Student: How does an antibody grip a mostly helical surface where leucines and a tyrosine lie among acids and lysines? It has to cover greasy side chains without stranding charges. The target is the DED domain of the CASP8 and FADD-like apoptosis regulator from Pongo abelii.

Target: DYRVLMAEIGEDLDKSDVSSLIFLMKDYMGRGKISKEKSFLDLVVELEKLNLVAPDQLDLLEKCLKNIHRIDLKTKIQK

Starting Fv: VH: QVQLVQSGAEVKKPGASVKVSCKASGYGFDKAAIEWVRQAPRQGLEWMGEILIKVDFTRLNQKFKDRVTMTRDTSTSTVYMELSSLRSEDTAVYYCARKNYRIGLSYWGQGTLVTVSS VL: DIVMTQTPLSLSVTPGQPASISCRSSQSLVNIEGILDLYWYLHKPGQPPQLLIYEASNRASGVPDRFSGSGSGTDFTLKISRVEAEDVGVYYCMQSRQLPRTFGGGTKVEIK

Co-folded model of the target and the binder:
């Protein structure tokens, strides 16, 4: 279940991980869209609004998790 | 100012490959998303795919999935689109365009004519 | 893929008169924030396409206010309140709600 998967990933990310993901993706989000965001789930919602993440479009998230060295979570998405 | 300059026209035989370059100047190349759109003679516009430069991530129109590769070279501020196994129906003008988040494709290259003929 | 259907295929307009172009999508273009992922482009011969309208109703920078977009769900309209010679070209709608991004077939606008 997509929503359960996103919640599980968010529980497993610490604040540093989330900050790194936001840094990687902020250039693709509108100005001001992520300035107040603090959680992984908030980031996912913003990426969904931009059609960058969807239940059948998780490739970007996998790439970003790999880039911040969370290959364990990338592998979890692939299952 | 953002400018996109594409490589010159090419003539290819069926079965060959073509690699079109798109060199960006101006602000924020590493922040850009570059999209590729083509137009065959007397046809409309057709989206081919996009590359998100900073994360080196591509999304491709499934119509082309096995034939299109998009890459970037940040040292030269250049994006490449390579189309393999060319067919006559691939004859088209190929455009690169910079996506500006929710605003859309705001900056376009001048276009590159690729002609596929025996 | 989302199919985009434009009508008419062509318009011949007396200068200074209004023009209206219709675009219909096979699926809703409303995203989860309630925003319409619909865009209008003008393609003049010898030039690359230029963005006119984003998110159904917002004019891109530098686009004259005689251009306006409207619509909902699956039905969208581009209006030119007073057509000028510089407005000649082929107009395309594009959806960005779903990949692949898809364009309408185009509407050629010319002056009679």
């Amino acid at each position: 279940d997509y929503r359960v998967l996103m919640a599980e990933i968010g529980e497993d990310l610490d604040k540093s991980d989330v900050s790194s993901l936001i840094f990687l993706m902020k250039d693709y989000m509108g100005r001001g869209k992520i300035s107040k965001e603090k959680s992984f789930l908030d980031l996912v919602v913003e990426l969904e609004k931009l059609n960058l993440v969807a239940p059948d479009q998780l490739d970007l998230l996998e790439k970003c998790l790999k880039n911040i060295h969370r290959i364990d979570l990338k592998t979890k998405i692939q299952k | 100012q953002v400018q996109l300059v594409q490589s010159g026209a090419e003539v290819k035989k069926p079965g060959a490959s073509v690699k079109v370059s798109c060199k960006a100047s101006g602000y924020g190349f590493d922040k850009a998303a570059i999209e590729w759109v083509r137009q065959a003679p007397r046809q409309g516009l057709e989206w081919m795919g996009e590359i998100l430069i900073k994360v080196d991530f591509t999304r491709l129109n499934q119509k082309f999935k096995d034939r299109v590769t998009m890459t970037r070279d940040t040292s030269t501020s250049t994006v490449y689109m390579e189309l393999s196994s060319l067919r006559s129906e691939d004859t088209a003008v190929y455009y690169c365009a910079r996506k500006n988040y929710r605003i859309g494709l705001s900056y376009w290259g001048q276009g590159t004519l690729v002609t596929v003929s025996s | 893929d989302i199919v985009m259907t434009q009508t008419p295929l062509s318009l011949s307009v007396t200068p200074g008169q209004p023009a209206s172009i219709s675009c219909r999508s096979s699926q809703s273009l409303v995203n989860i924030e309630g925003i319409l992922d619909l865009y209008w482009y003008l393609h003049k011969p010898g030039q690359p396409p230029q963005l006119l309208i984003y998110e159904a109703s917002n004019r891109a920078s530098g686009v004259p206010d005689r251009f306006s977009g409207s619509g909902s769900g699956t039905d969208f309209t581009l209006k030119i309140s007073r057509v000028e010679a510089e407005d000649v070209g082929v107009y395309y709608c594009m959806q960005s709600r779903q990949l692949p991004r898809t364009f309408g077939g185009g509407t050629k606008v010319e002056i009679k």

Tutor: The structures are predictions, and every change in binding is a computational model's judgment of them rather than a measurement. Residues are numbered sequentially along each chain, not by an antibody scheme.

Student: What does heavy-chain V55I do in CDR-H2?

Tutor: The starting antibody has no reliable placement on the target, so Val55 has no assignable partners. By the model, the mutant is no more likely to bind.

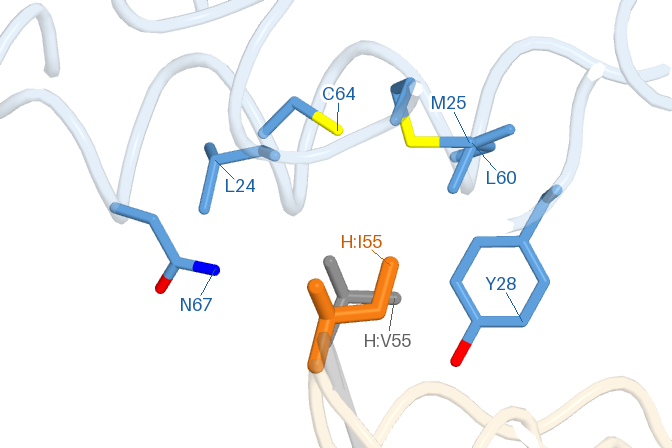
Heavy-chain V55I near target Leu24 and Tyr28, with the old side chain gray, the new one orange and target residues blue. Dashes in these pictures mark polar contacts in a single prediction; the discussion ignores those that don't recur across predictions.

Student: And heavy-chain R102W in CDR-H3?

Tutor: Arg102's partners are likewise unknown, and predicted binding stays just as poor. Trading charge for a large ring settles no pose.

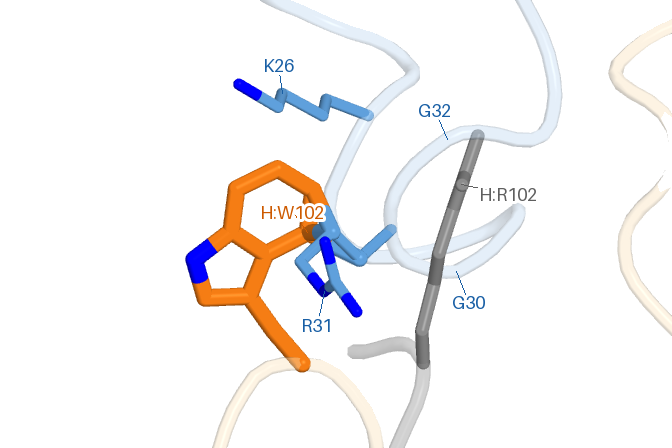
Heavy-chain R102W, with target Lys26, Gly30 and Arg31.

Student: What about heavy-chain D30T and A32Y with light-chain S96T and Q98R?

Tutor: Binding remains equally unlikely by the model, with no dependable contacts before or after.

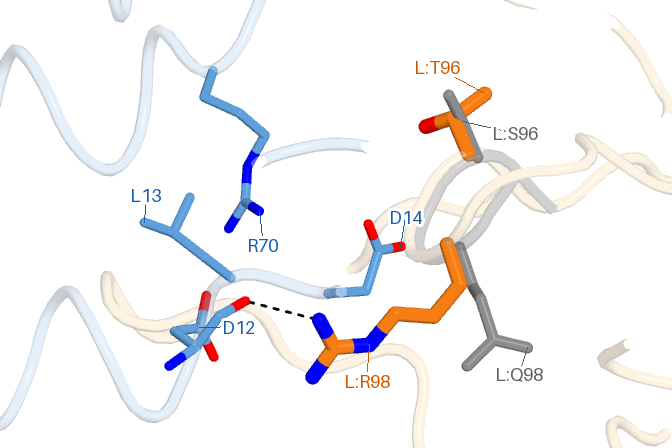
Light-chain Q98R and S96T, with target Asp12, Asp14 and Arg70.

Student: Heavy-chain D56Y?

Tutor: Swapping this CDR-H2 acid for an aromatic leaves the prediction as poor and the pose as uncertain. The start remains the current lead.

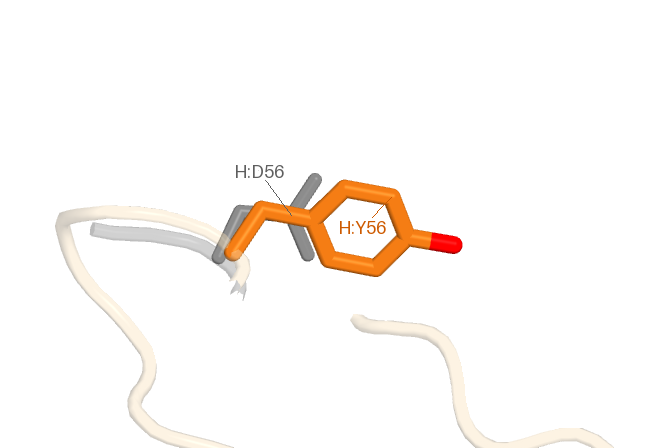
Heavy-chain D56Y, with no target residue close enough to draw.

Student: Suppose heavy-chain D30T, V55I and N100D come with light-chain I32V.

Tutor: This mutant is far more likely to bind, by the model, and becomes the current lead. The heavy-chain Thr30 backbone hydrogen-bonds to target Tyr28, and heavy-chain Ile55 rests against target Leu24. Light-chain Val32 meets target Glu48 and Lys49, while heavy-chain Asp100 has no lasting partner. Better nonpolar fit may contribute, but no single replacement earns the credit: V55I does nothing evident alone, nor does D30T in its earlier combination.

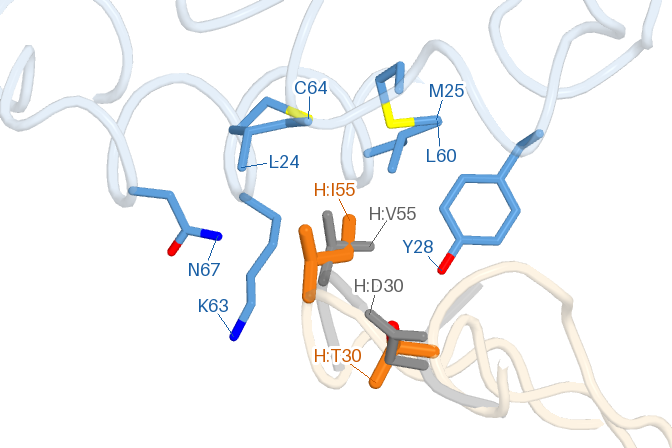
Heavy-chain V55I and D30T, with target Leu24, Met25 and Tyr28.

Student: What happens with heavy-chain I53W?

Tutor: Ile53, in CDR-H2, bonds through its backbone to target Tyr28. The model finds the mutant far less likely to bind. It loses any dependable pose, perhaps because tryptophan is too bulky here.

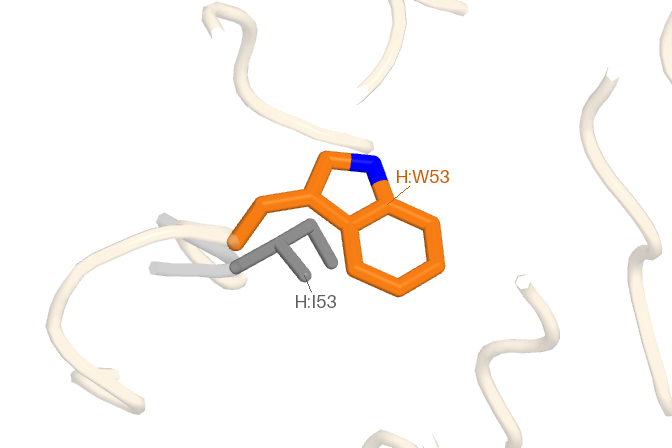
Heavy-chain I53W, with no target residue within drawing range.

Student: And heavy-chain K31I in CDR-H1?

Tutor: Lys31 lies against target Asp27. Predicted binding is about the same, so lysine stays. Isoleucine keeps that contact, suggesting the charge is dispensable. Elsewhere, heavy-chain Arg102 touches target Lys33 and pairs with target Glu46, but also approaches the like-charged target Lys49.

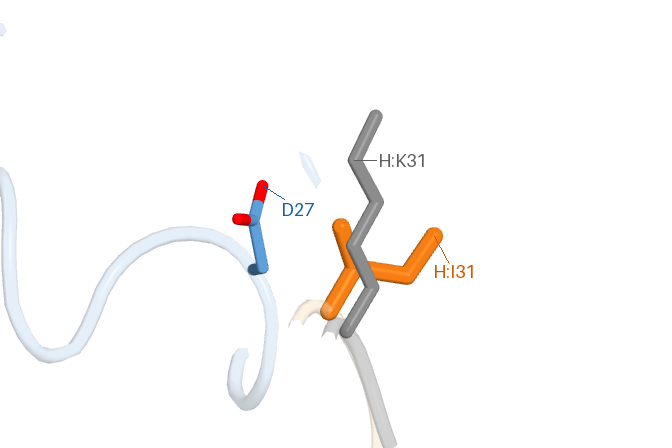
Heavy-chain K31I beside target Asp27.

Student: What about light-chain L29V in CDR-L1?

Tutor: Leu29 makes no persistent target contact. The mutant is predicted to bind slightly more tightly and becomes the current lead. Valine makes none either, so the contacts don't explain the gain.

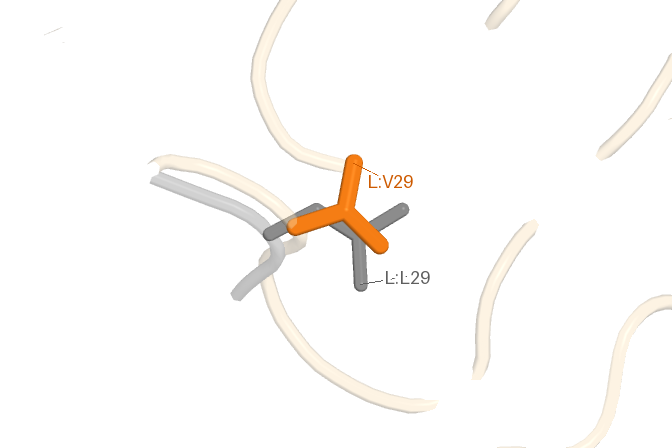
Light-chain L29V, with no target residue near enough to show.

Student: Now take heavy-chain I55V and Y101R with light-chain V32I and D37N.

Tutor: Heavy-chain Ile55 touches target Leu24, and heavy-chain Tyr101 touches target Tyr28 and Leu52. Light-chain Val32 meets target Glu48 and Lys49, and light-chain Asp37 hydrogen-bonds to target Asn51. This mutant is predicted to bind more weakly and is dropped.

Heavy-chain Val55 and light-chain Asn37 keep those partners, heavy-chain Arg101 bonds to the target Asp27 backbone, and light-chain Ile32 shifts toward target Tyr2, Arg3 and Pro55. Despite new contacts elsewhere, heavy-chain Thr30 loses its hydrogen bond, and heavy-chain Arg59 loses both its salt bridge to target Asp59 and its bond to the target Leu52 backbone. Those losses may outweigh the gains.

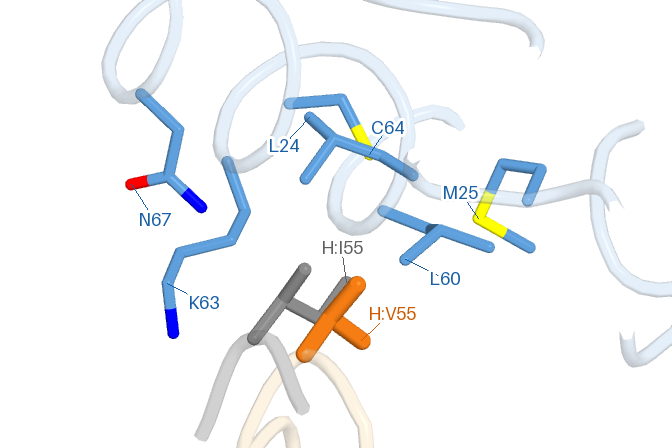
Heavy-chain I55V, with target Leu24, Leu60 and Lys63.

Student: How about heavy-chain F57K with R102Y?

Tutor: Phe57 lies across target Asp59, Leu60 and Lys63, while Arg102 leans on target Leu50. Binding becomes much less likely by the model, and no reliable pose remains. Lysine may forfeit the ring's packing and repel target Lys63, though the tyrosine could also be responsible.

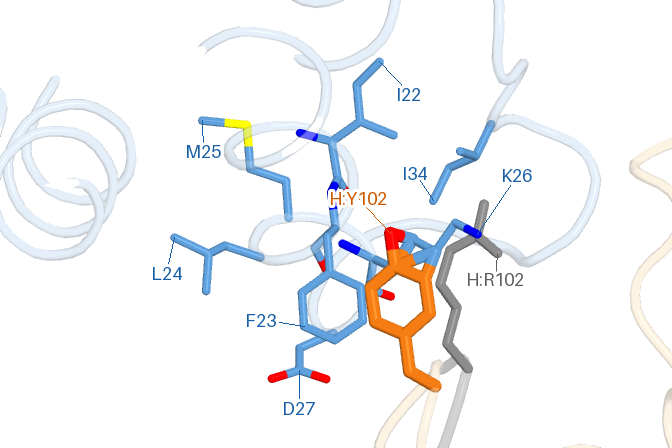
Heavy-chain R102Y, with target Phe23, Leu24 and Asp27.

Student: And heavy-chain I53P with K99R?

Tutor: Ile53 has its backbone bond to target Tyr28, and Lys99, in CDR-H3, has no stable partner. The pair is predicted to bind more tightly and joins the current lead. Pro53 now presses against target Tyr28, while Arg99 still lacks a partner. Heavy-chain Lys54 and Arg59 gain contact with target Leu24 and Gln57, respectively. Proline often sits well against aromatic rings and may stiffen the loop, but an indirect effect of K99R cannot be excluded.

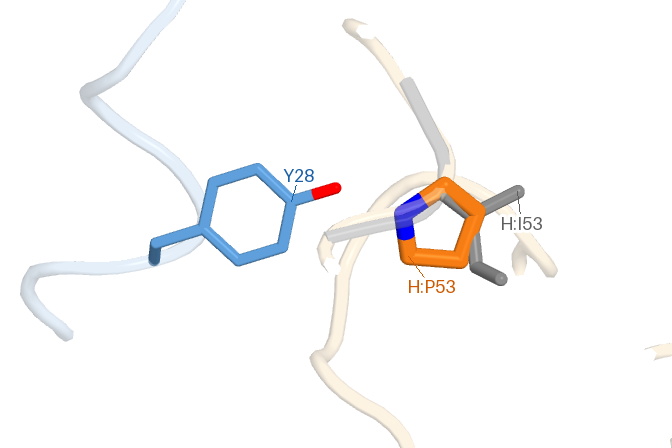
Heavy-chain I53P beside target Tyr28.

Student: What of heavy-chain T30D, K31L, F57H and Y101H together?

Tutor: Thr30 bonds to target Tyr28, Lys31 touches target Asp27, and Phe57 covers target Asp59, Leu60 and Lys63. Tyr101 now spans target Met29, Gly30, Lys33 and Leu50. The prediction is that this mutant binds far more weakly.

The first three positions keep their partners, and both histidines make new hydrogen bonds. However, heavy-chain His101 no longer reaches target Lys33 or Leu50, heavy-chain Lys54 leaves target Phe23 and Leu24, and heavy-chain Arg59 loses its bond to target Leu52. Polar bonds may be poor compensation for the larger, greasier rings, although the four effects cannot be separated.

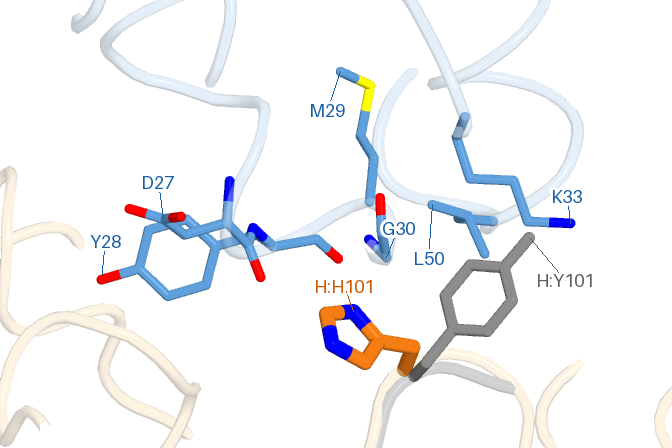
Heavy-chain Y101H, with target Tyr28, Met29, Lys33 and Leu50.

Student: What about heavy-chain A32Y with light-chain Q98R?

Tutor: Ala32 only grazes target Tyr28, and Gln98 has no regular contact. Modelled binding hardly moves, and neither replacement is kept. The new side chains engage no further. Heavy-chain Lys54 exchanges target Phe23 and Leu24 for a salt bridge with target Asp27, so that shift alone probably doesn't explain the previous mutant's decline.

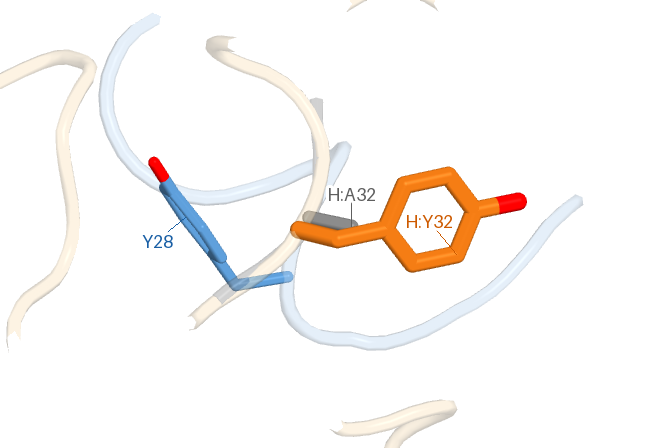
Heavy-chain A32Y beside target Tyr28.

Student: And heavy-chain K31I on this background?

Tutor: Lys31 still touches target Asp27, and the mutant is predicted to bind about as tightly, so the current lead stands. Isoleucine preserves the contact. New hydrogen bonds from heavy-chain Tyr101 to target Lys33 and from heavy-chain Arg102 to the target Lys49 backbone bring no evident benefit.

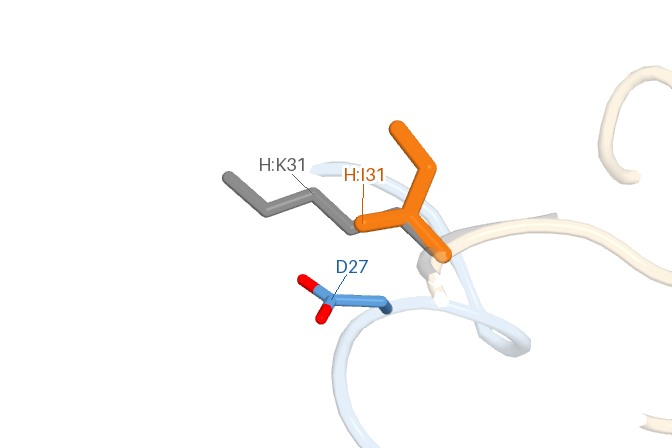
Heavy-chain K31I next to target Asp27.

Student: Which design comes out best overall?

Tutor: The one carrying heavy-chain D30T, I53P, V55I, K99R and N100D with light-chain L29V and I32V. By the model, it is far more likely to bind than the start, and its interface is confidently placed.

Final Fv: VH: QVQLVQSGAEVKKPGASVKVSCKASGYGFTKAAIEWVRQAPRQGLEWMGEILPKIDFTRLNQKFKDRVTMTRDTSTSTVYMELSSLRSEDTAVYYCARRDYRIGLSYWGQGTLVTVSS VL: DIVMTQTPLSLSVTPGQPASISCRSSQSVVNVEGILDLYWYLHKPGQPPQLLIYEASNRASGVPDRFSGSGSGTDFTLKISRVEAEDVGVYYCMQSRQLPRTFGGGTKVEIK

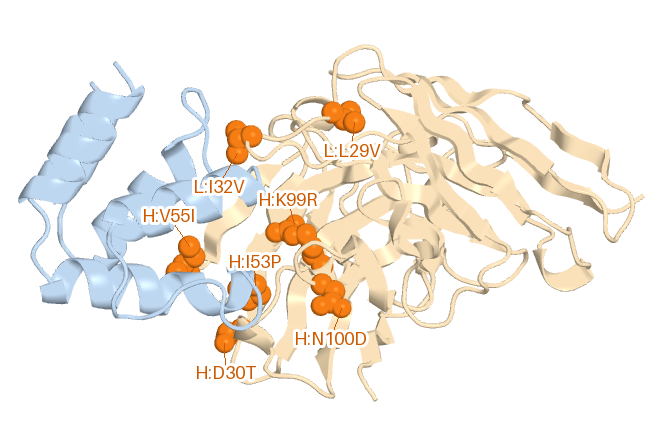
The whole final complex, with the target pale blue, the binder pale orange and side chains that differ from the start as orange spheres.

Student: So what does this target want from a binder?

Tutor: The predictions favor nonpolar packing from CDR-H2: heavy-chain Leu52 and a compact Pro53 against target Tyr28, heavy-chain Ile55 on target Leu24, and heavy-chain Phe57 over target Leu60. In CDR-H3, they favor an aromatic heavy-chain Tyr101 reaching from target Met29 to Leu50.

Polar partners complete the modelled interface. Heavy-chain Arg59 pairs with target Asp59, light-chain Glu33 and a small Val32 meet target Lys49, and light-chain Asp37, Ser96 and Arg97 hydrogen-bond to target Asn51.

Heavy-chain position 31 accepts lysine or isoleucine. The predictions disfavor tryptophan at heavy-chain 53 and, on evidence from combined replacements only, lysine or histidine at heavy-chain 57 and arginine or histidine at heavy-chain 101. Extra hydrogen bonds alone do not promise tighter predicted binding.